Substitutions in a minibinder against the DnaB-like helicase N-terminal domain

The binder covers a largely helical surface on the DnaB-like helicase N-terminal domain from Enterobacterales, where hydrophobic side chains lie among charged ones. The starting design has 63 residues in four helices. All structures and binding effects are computed estimates that await experimental testing.

Target sequence: MTQQEMEAVVLSGLLIGGATPDAMDVIATMPEEAFSVRFHRDTYREIKKQALTDGVIDVVLISEKLGGSSLSSLVEISRAPGALANLKGFANLAVKGWRSRVMAELLQEGPTLSAAPGTKNNATRPCRHRSRS

Starting binder: MSNLEKLYAKFGGMSADDFLKFLERKIKRADPSDRKIYKAIEKAVKRNPGDFILATLEAIESA

The predicted pose of the binder on its target:
């Protein structure tokens, strides 16, 4: 499942399920920056606003804030299957995907110099990463 | 490789000060939606410069 698909599943669960306790937990913890697709992020921002101010999540009211052409896109997202049964699980997957993107961007843009030319940097570096498995 | 091992491979030869300068450039160039997490990393590194690579990993994983 791609990052974009996981994001759509989360949004579908919020739009169809409404402001349930699980939805409010997701809204309280999932940062909007975790959405890689601009339209998904804008949609989630409006979902948060409505849920926190009005206690509801209404796809028509959200489409009015995003613009009239957005309704068809929101309906398409709402047809994503499976989110209602495990909304929090999919939200966690989307957040993990975002953390992985941040990590990848750091590793791509920093300096690549080793201690010596052509030496792999990880060959002899001990670290505490094996505590659990 | 673990994420911690990847970070040590990439940044292990840098000082914390050099890494902070890199982060400041990253923040300036980042999409506004990503600046919050880079600023969180910067704050974590400033609190623990002696192990800034671990501080970076923990900041990302707690975001």
């Amino acid at each position: 499942m791609t990052q974009q698909e996981m994001e759509a599943v989360v949004l579908s669960g919020l739009l169809i399920g409404g402001a349930t306790p699980d939805a409010m937990d997701v809204i309280a913890t999932m940062p909007e920056e975790a959405f890689s697709v601009r339209f998904h992020r804008d949609t989630y921002r409006e979902i948060k606003k409505q849920a926190l101010t009005d206690g509801v999540i209404d796809v028509v009211l959200i489409s009015e804030k995003l613009g009239g052409s957005s309704l068809s896109s929101l309906v398409e997202i709402s047809r994503a299957p499976g989110a209602l049964a495990n909304l929090k699980g999919f939200a966690n997957l989307a957040v993990k995907g975002w953390r992985s993107r941040v990590m990848a961007e750091l590793l791509q843009e920093g300096p690549t110099l080793s201690a010596a030319p052509g030496t792999k940097n990880n060959a002899t570096r001990p670290c505490r990463h094996r505590s659990r498995s | 490789m673990s994420n911690l091992e990847k970070l040590y491979a990439k940044f292990g030869g840098m000082s914390a000060d050099d890494f902070l300068k890199f982060l400041e450039r990253k923040i300036k160039r980042a999409d506004p939606s990503d600046r919050k997490i880079y600023k969180a990393i910067e704050k974590a590194v400033k609190r623990n410069p002696g192990d800034f690579i671990l501080a970076t990993l923990e900041a990302i994983e707690s975001a």

Each step makes substitutions in the template, the best design up to that point, and is compared with it. Target residues are labelled as such, and all others belong to the binder.

1. With E5R, Y38K and E61I, predicted affinity falls far below the template's. No reliable pose emerges, so new contacts cannot be assigned. In the template, Y38 hydrogen-bonds to target E105 and rests on target L106, E61 makes a backbone hydrogen bond to target R99, and E5 has no stable contact.

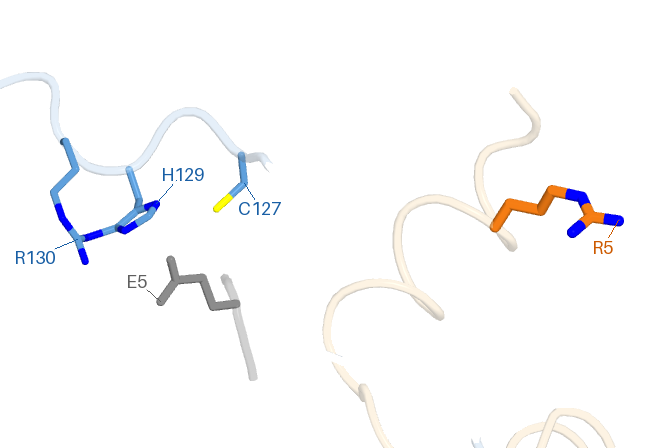
E5R is overlaid on the template's pose near target C127, H129 and R130, with the old side chain gray, the new one orange and target residues blue. These views use one predicted model apiece and draw its polar contacts as dashes; some don't hold up in repeat predictions, and the text doesn't count them.

2. The combination A9E, F11Y and K36R improves predicted binding. In helix 1, Y11 still lies against target L106 and adds a hydrogen bond to its backbone, while position 9 stays out of contact. In helix 3, K36 only grazed target E33, but R36 forms a salt bridge with it and packs against target P31 and W98. Nearby, S33 leaves target R41 and gains hydrogen bonds to target E33 and W98, although K10 loses its bond to the backbone of target L107. The new polar contacts plausibly explain the gain, but no substitution is isolated. All three carry forward in the new template.

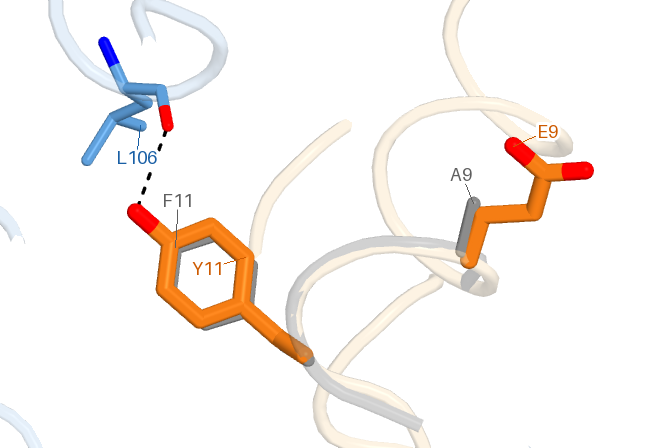
F11Y and A9E are shown with target L106, the old binder overlaid on the new pose.

3. Together, N3W, Y11W and R36Y make the modelled binding much weaker. W3 loses the contact N3 had with target M103, W11 drops the hydrogen bond to target L106, and Y36 cannot form the salt bridge to target E33. S33 also loses hydrogen bonds. Aromatic bulk appears to be a poor replacement for these polar contacts.

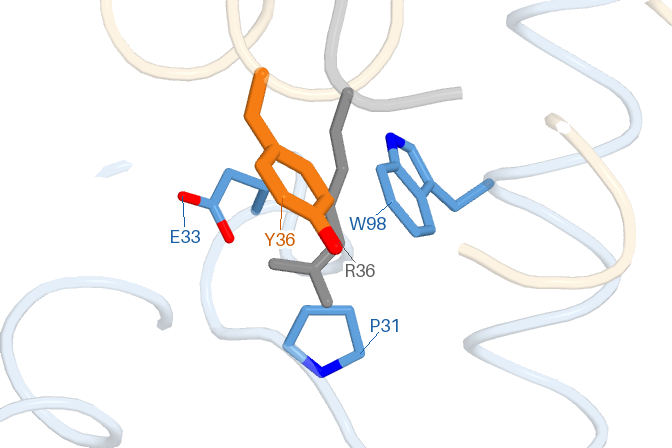
R36Y is shown with target P31, E33 and W98.

4. For the K6L, S33E and L57F variant, computed affinity declines. L6 keeps the contact with target L107, and F57 sits more fully on target M103. The new glutamate at 33 pairs with target R41 but gives up serine's hydrogen bonds to target E33, W98 and R101, a trade that may account for the decline.

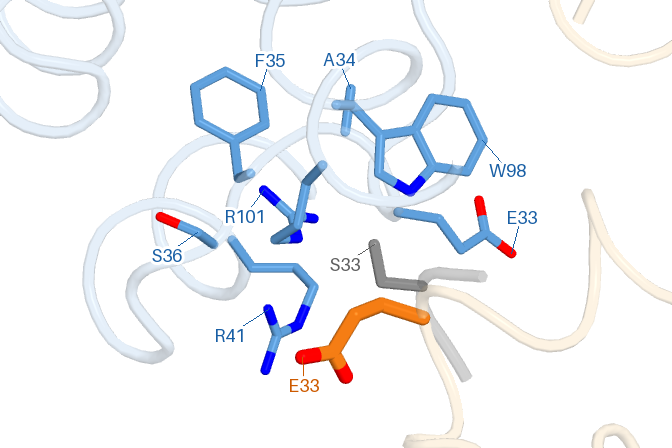
S33E is shown with target E33, R41, W98 and R101.

5. The set R36Y, I37V and L57K amounts to a predicted loss. V37 still contacts target W98 and V102, and position 57 remains marginal to target M103. Y36 again lacks the salt bridge to target E33 and the contact with target P31, making it the likeliest cause.

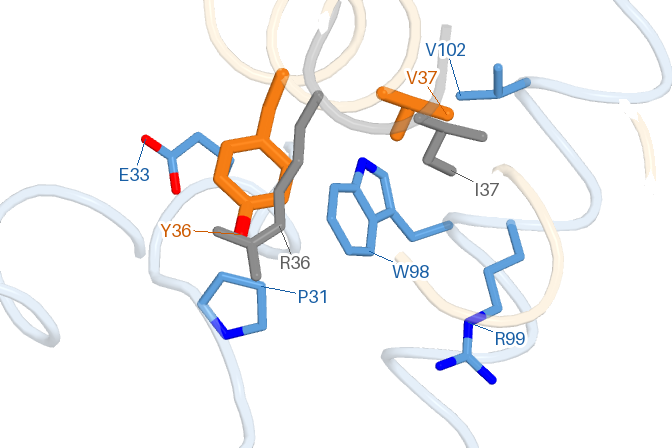
R36Y and I37V are shown with target P31, E33, W98 and V102.

6. S33A leaves predicted affinity greatly diminished. Alanine keeps the backbone hydrogen bond to target W98, but serine's other bonds, to target W98, R101 and the backbone of target E33, disappear. This lone substitution points to the hydroxyl as an anchor.

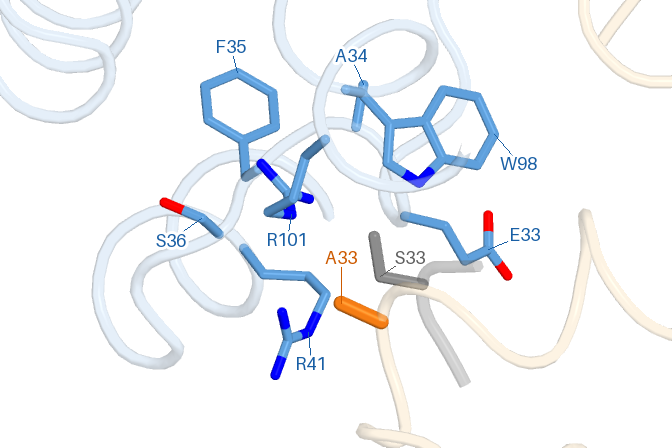
S33A is shown with target E33, W98 and R101.

7. The combination R36V, I60D and A63E sharply weakens modelled binding. V36 loses the salt bridge, D60 in helix 4 keeps target M103 but no longer packs against target R99, and the terminal E63 leaves target W98. Placing carboxylates where nonpolar groups packed probably adds to the cost at position 36.

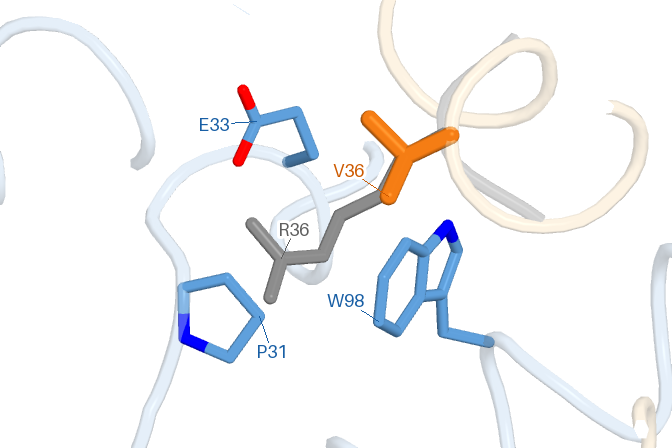
R36V is shown with target P31, E33 and W98.

8. K21A makes essentially no difference to predicted binding. Neither residue at this helix 2 position holds a stable contact with the target, and the template is kept.

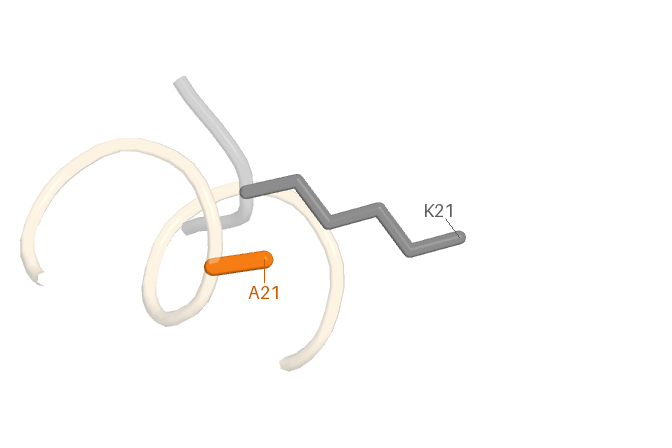
K21A is shown with no target residue close enough to be drawn.

9. For the D34P variant, computed affinity improves. D34, near the start of helix 3, formed a salt bridge with target R101 and packed against target V102, but lay close to the like-charged target E105. Proline only brushes target W98, V102 and E105, and S33 loses its bond to target R101. Relief of charge repulsion by a compact residue may outweigh these losses, and proline often suits the first turn of a helix. This variant becomes the template.

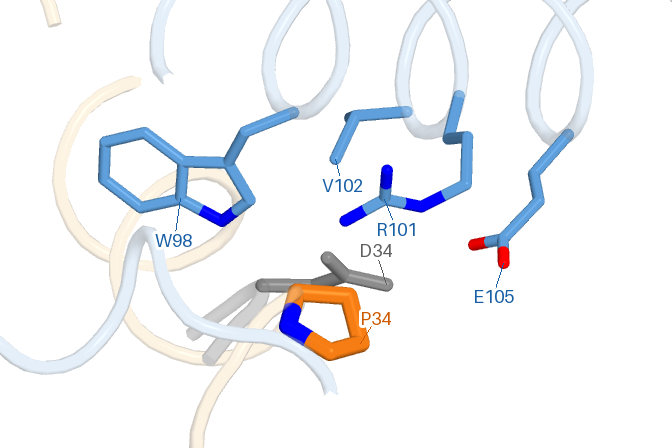
D34P is shown with target W98, R101, V102 and E105.

10. N3D is neutral in the prediction and is not adopted. Aspartate rests on target M103 as asparagine did, so this position seems to tolerate a negative charge.

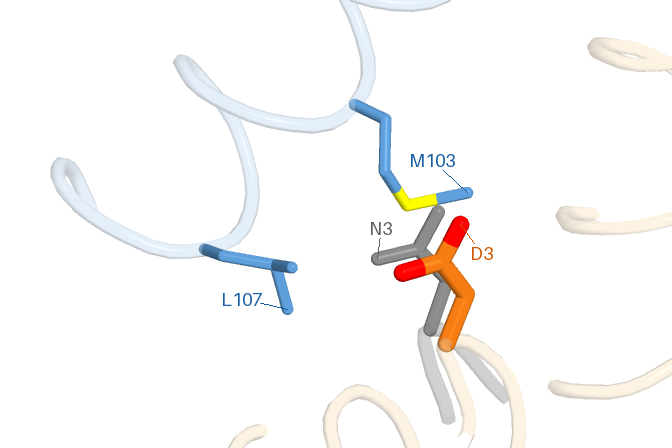
N3D is shown with target M103 and L107.

11. With L7W, predicted affinity is reduced. The indole keeps leucine's contacts with target M103 and L107 and also reaches target L106, but Y11 loses a hydrogen bond to the backbone of target E109. The larger ring may disturb the seating of helix 1.

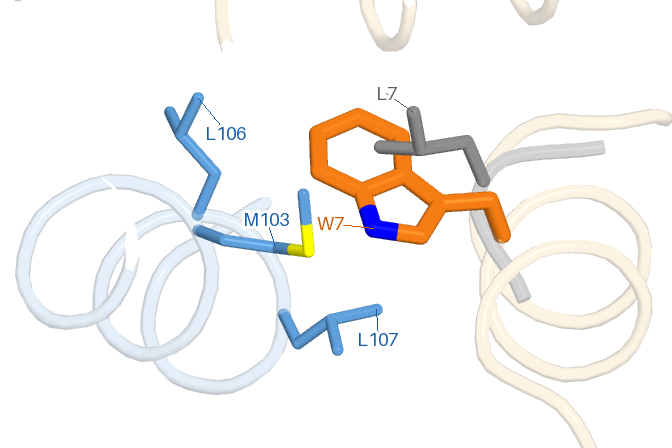
L7W is shown with target M103, L106 and L107.

12. R36D severely weakens computed binding. The variant has no dependable pose. A carboxylate replaces the cation that paired with target E33, so attraction presumably turns into repulsion.

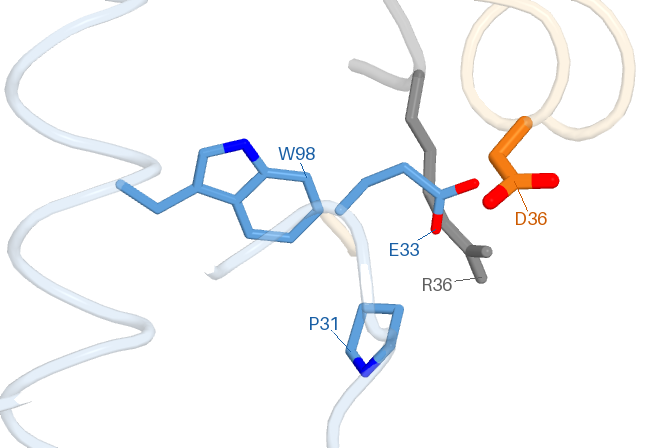
R36D is overlaid on the template's pose with target P31, E33 and W98.

13. P34W makes the binder a much poorer predicted partner. Tryptophan packs against target R101, V102 and E105, where proline made only light contacts, but the pose shifts. S33 loses its bond to the backbone of target E33, Y11 comes off target G110, and F22 comes off target L106. Bulk here seems to displace more useful contacts.

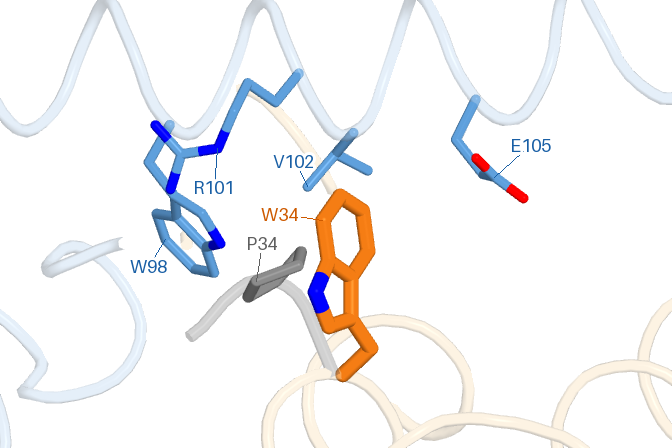
P34W is shown with target R101, V102 and E105.

14. For the I60Y variant, modelled affinity drops steeply. Tyrosine keeps the packing against target R99 and M103 and adds a hydrogen bond to the backbone of target R99. However, E61 loses its own bond to that residue, and Y11 loses contact with target G110 and P111, suggesting that the ring is too large for the site.

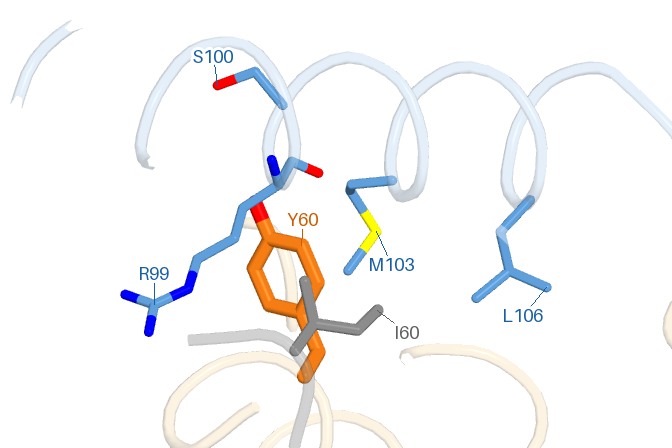
I60Y is shown with target R99, M103 and L106.

15. The set R36H, I37T and E61D is a large predicted loss. H36 lacks the salt bridge, the more polar T37 keeps target V102 but loses target W98, and D61 no longer hydrogen-bonds to target R99. The pose also moves, and the cost cannot be divided among the three.

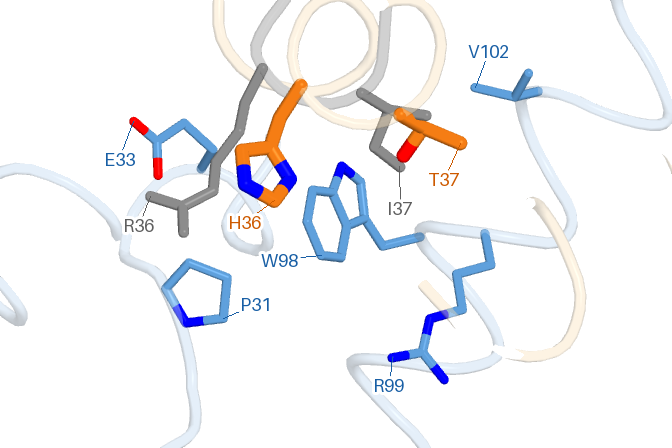
R36H and I37T are shown with target P31, E33, W98 and V102.

16. With G13W, predicted affinity stays near the template's. This loop position, previously out of contact, now lies against target P111, T112 and L113, while the pose shifts and Y11 loses target P111. The changes may cancel, and the substitution is not kept.

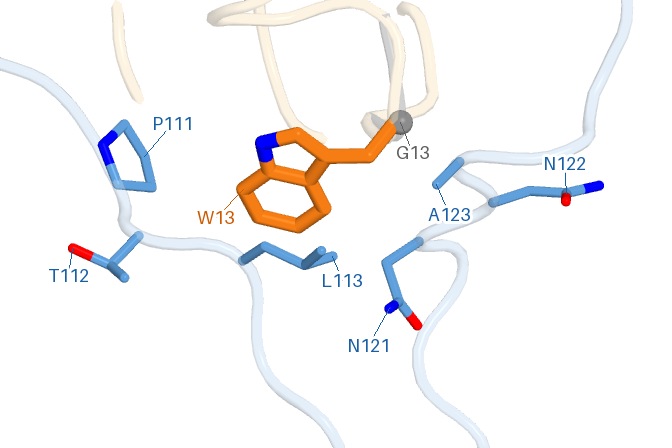
G13W is shown with target P111, T112 and L113, the old binder overlaid on the new pose.

17. S33A, now in the template containing P34, greatly weakens computed binding. Only the backbone hydrogen bond to target W98 survives at this position, and the pose shifts. The hydroxyl thus appears important even without the bond to target R101.

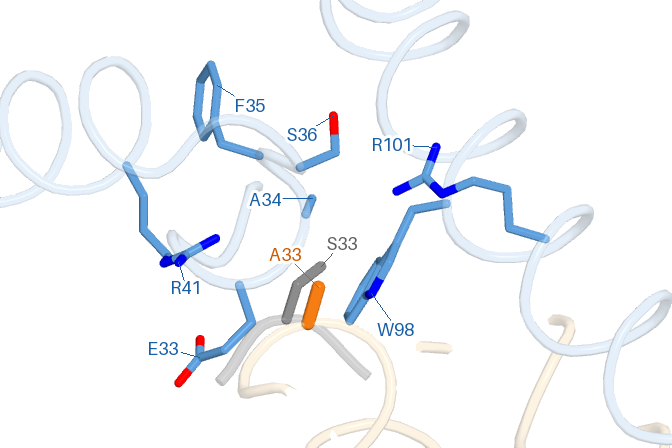
S33A is shown with target E33 and W98.

18. R36K leaves modelled binding about the same, and the template is kept. Despite a shifted pose and loss of target P31, lysine holds the salt bridge to target E33 and the packing against target W98. Positive charge seems to matter more than arginine itself, which cautions against crediting K36R alone for step 2.

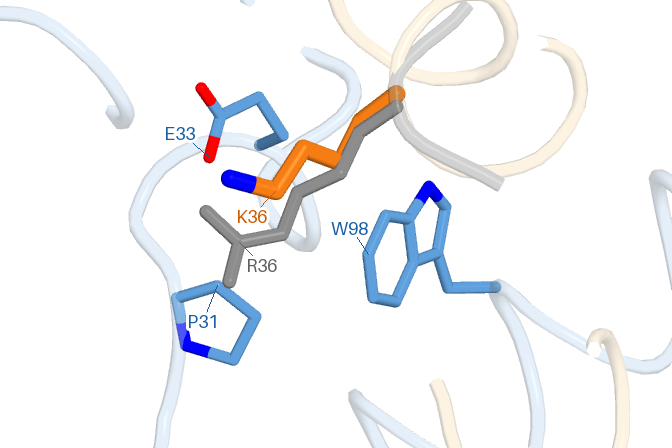
R36K is shown with target P31, E33 and W98.

19. For the G13E, Y38F and A63Q variant, predicted affinity declines sharply. No trustworthy pose is obtained. F38 lacks the hydroxyl that bonded to target E105, and Q63 replaces an alanine lying against target W98, whereas G13 had no stable contact. Position 38 also changed in step 1, but neither step isolates it.

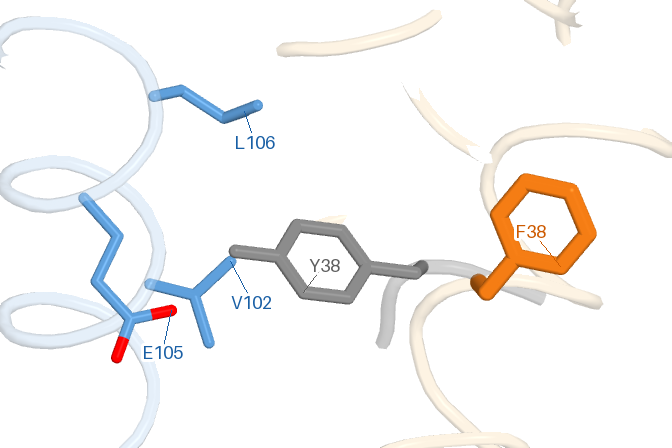
Y38F is overlaid on the template's pose with target V102, E105 and L106.

The best design is the template from step 9, carrying A9E, F11Y, D34P and K36R. It is predicted to bind far better than the starting design, with a confidently modelled interface.

Final binder: MSNLEKLYEKYGGMSADDFLKFLERKIKRADPSPRRIYKAIEKAVKRNPGDFILATLEAIESA

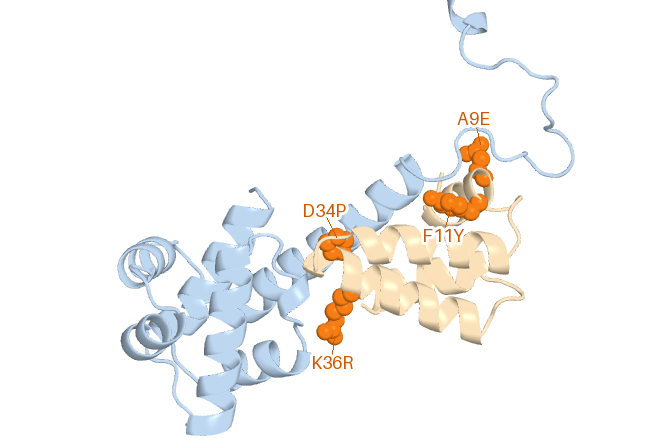
The final complex is shown with the target pale blue, the binder pale orange and the side chains that differ from the start as orange spheres.

On this target, the predictions favor a binder anchored through helix 3. They call for serine at 33 to hydrogen-bond with target W98 and the backbone of target E33, a compact, uncharged proline at 34 near target E105, and arginine or lysine at 36 to pair with target E33. L7 and I60 cover target M103, and both fare better than the larger aromatics tried in their place. With less direct evidence, the predictions favor tyrosine at 11 to bond with the backbone of target L106 and E109, isoleucine at 37 against target W98 and V102, and tyrosine at 38 to reach target E105. They disfavor removing the hydroxyl at 33, neutralizing or reversing the charge at 36, and adding bulk at 7, 34 or 60, where new local contacts come at the expense of established ones.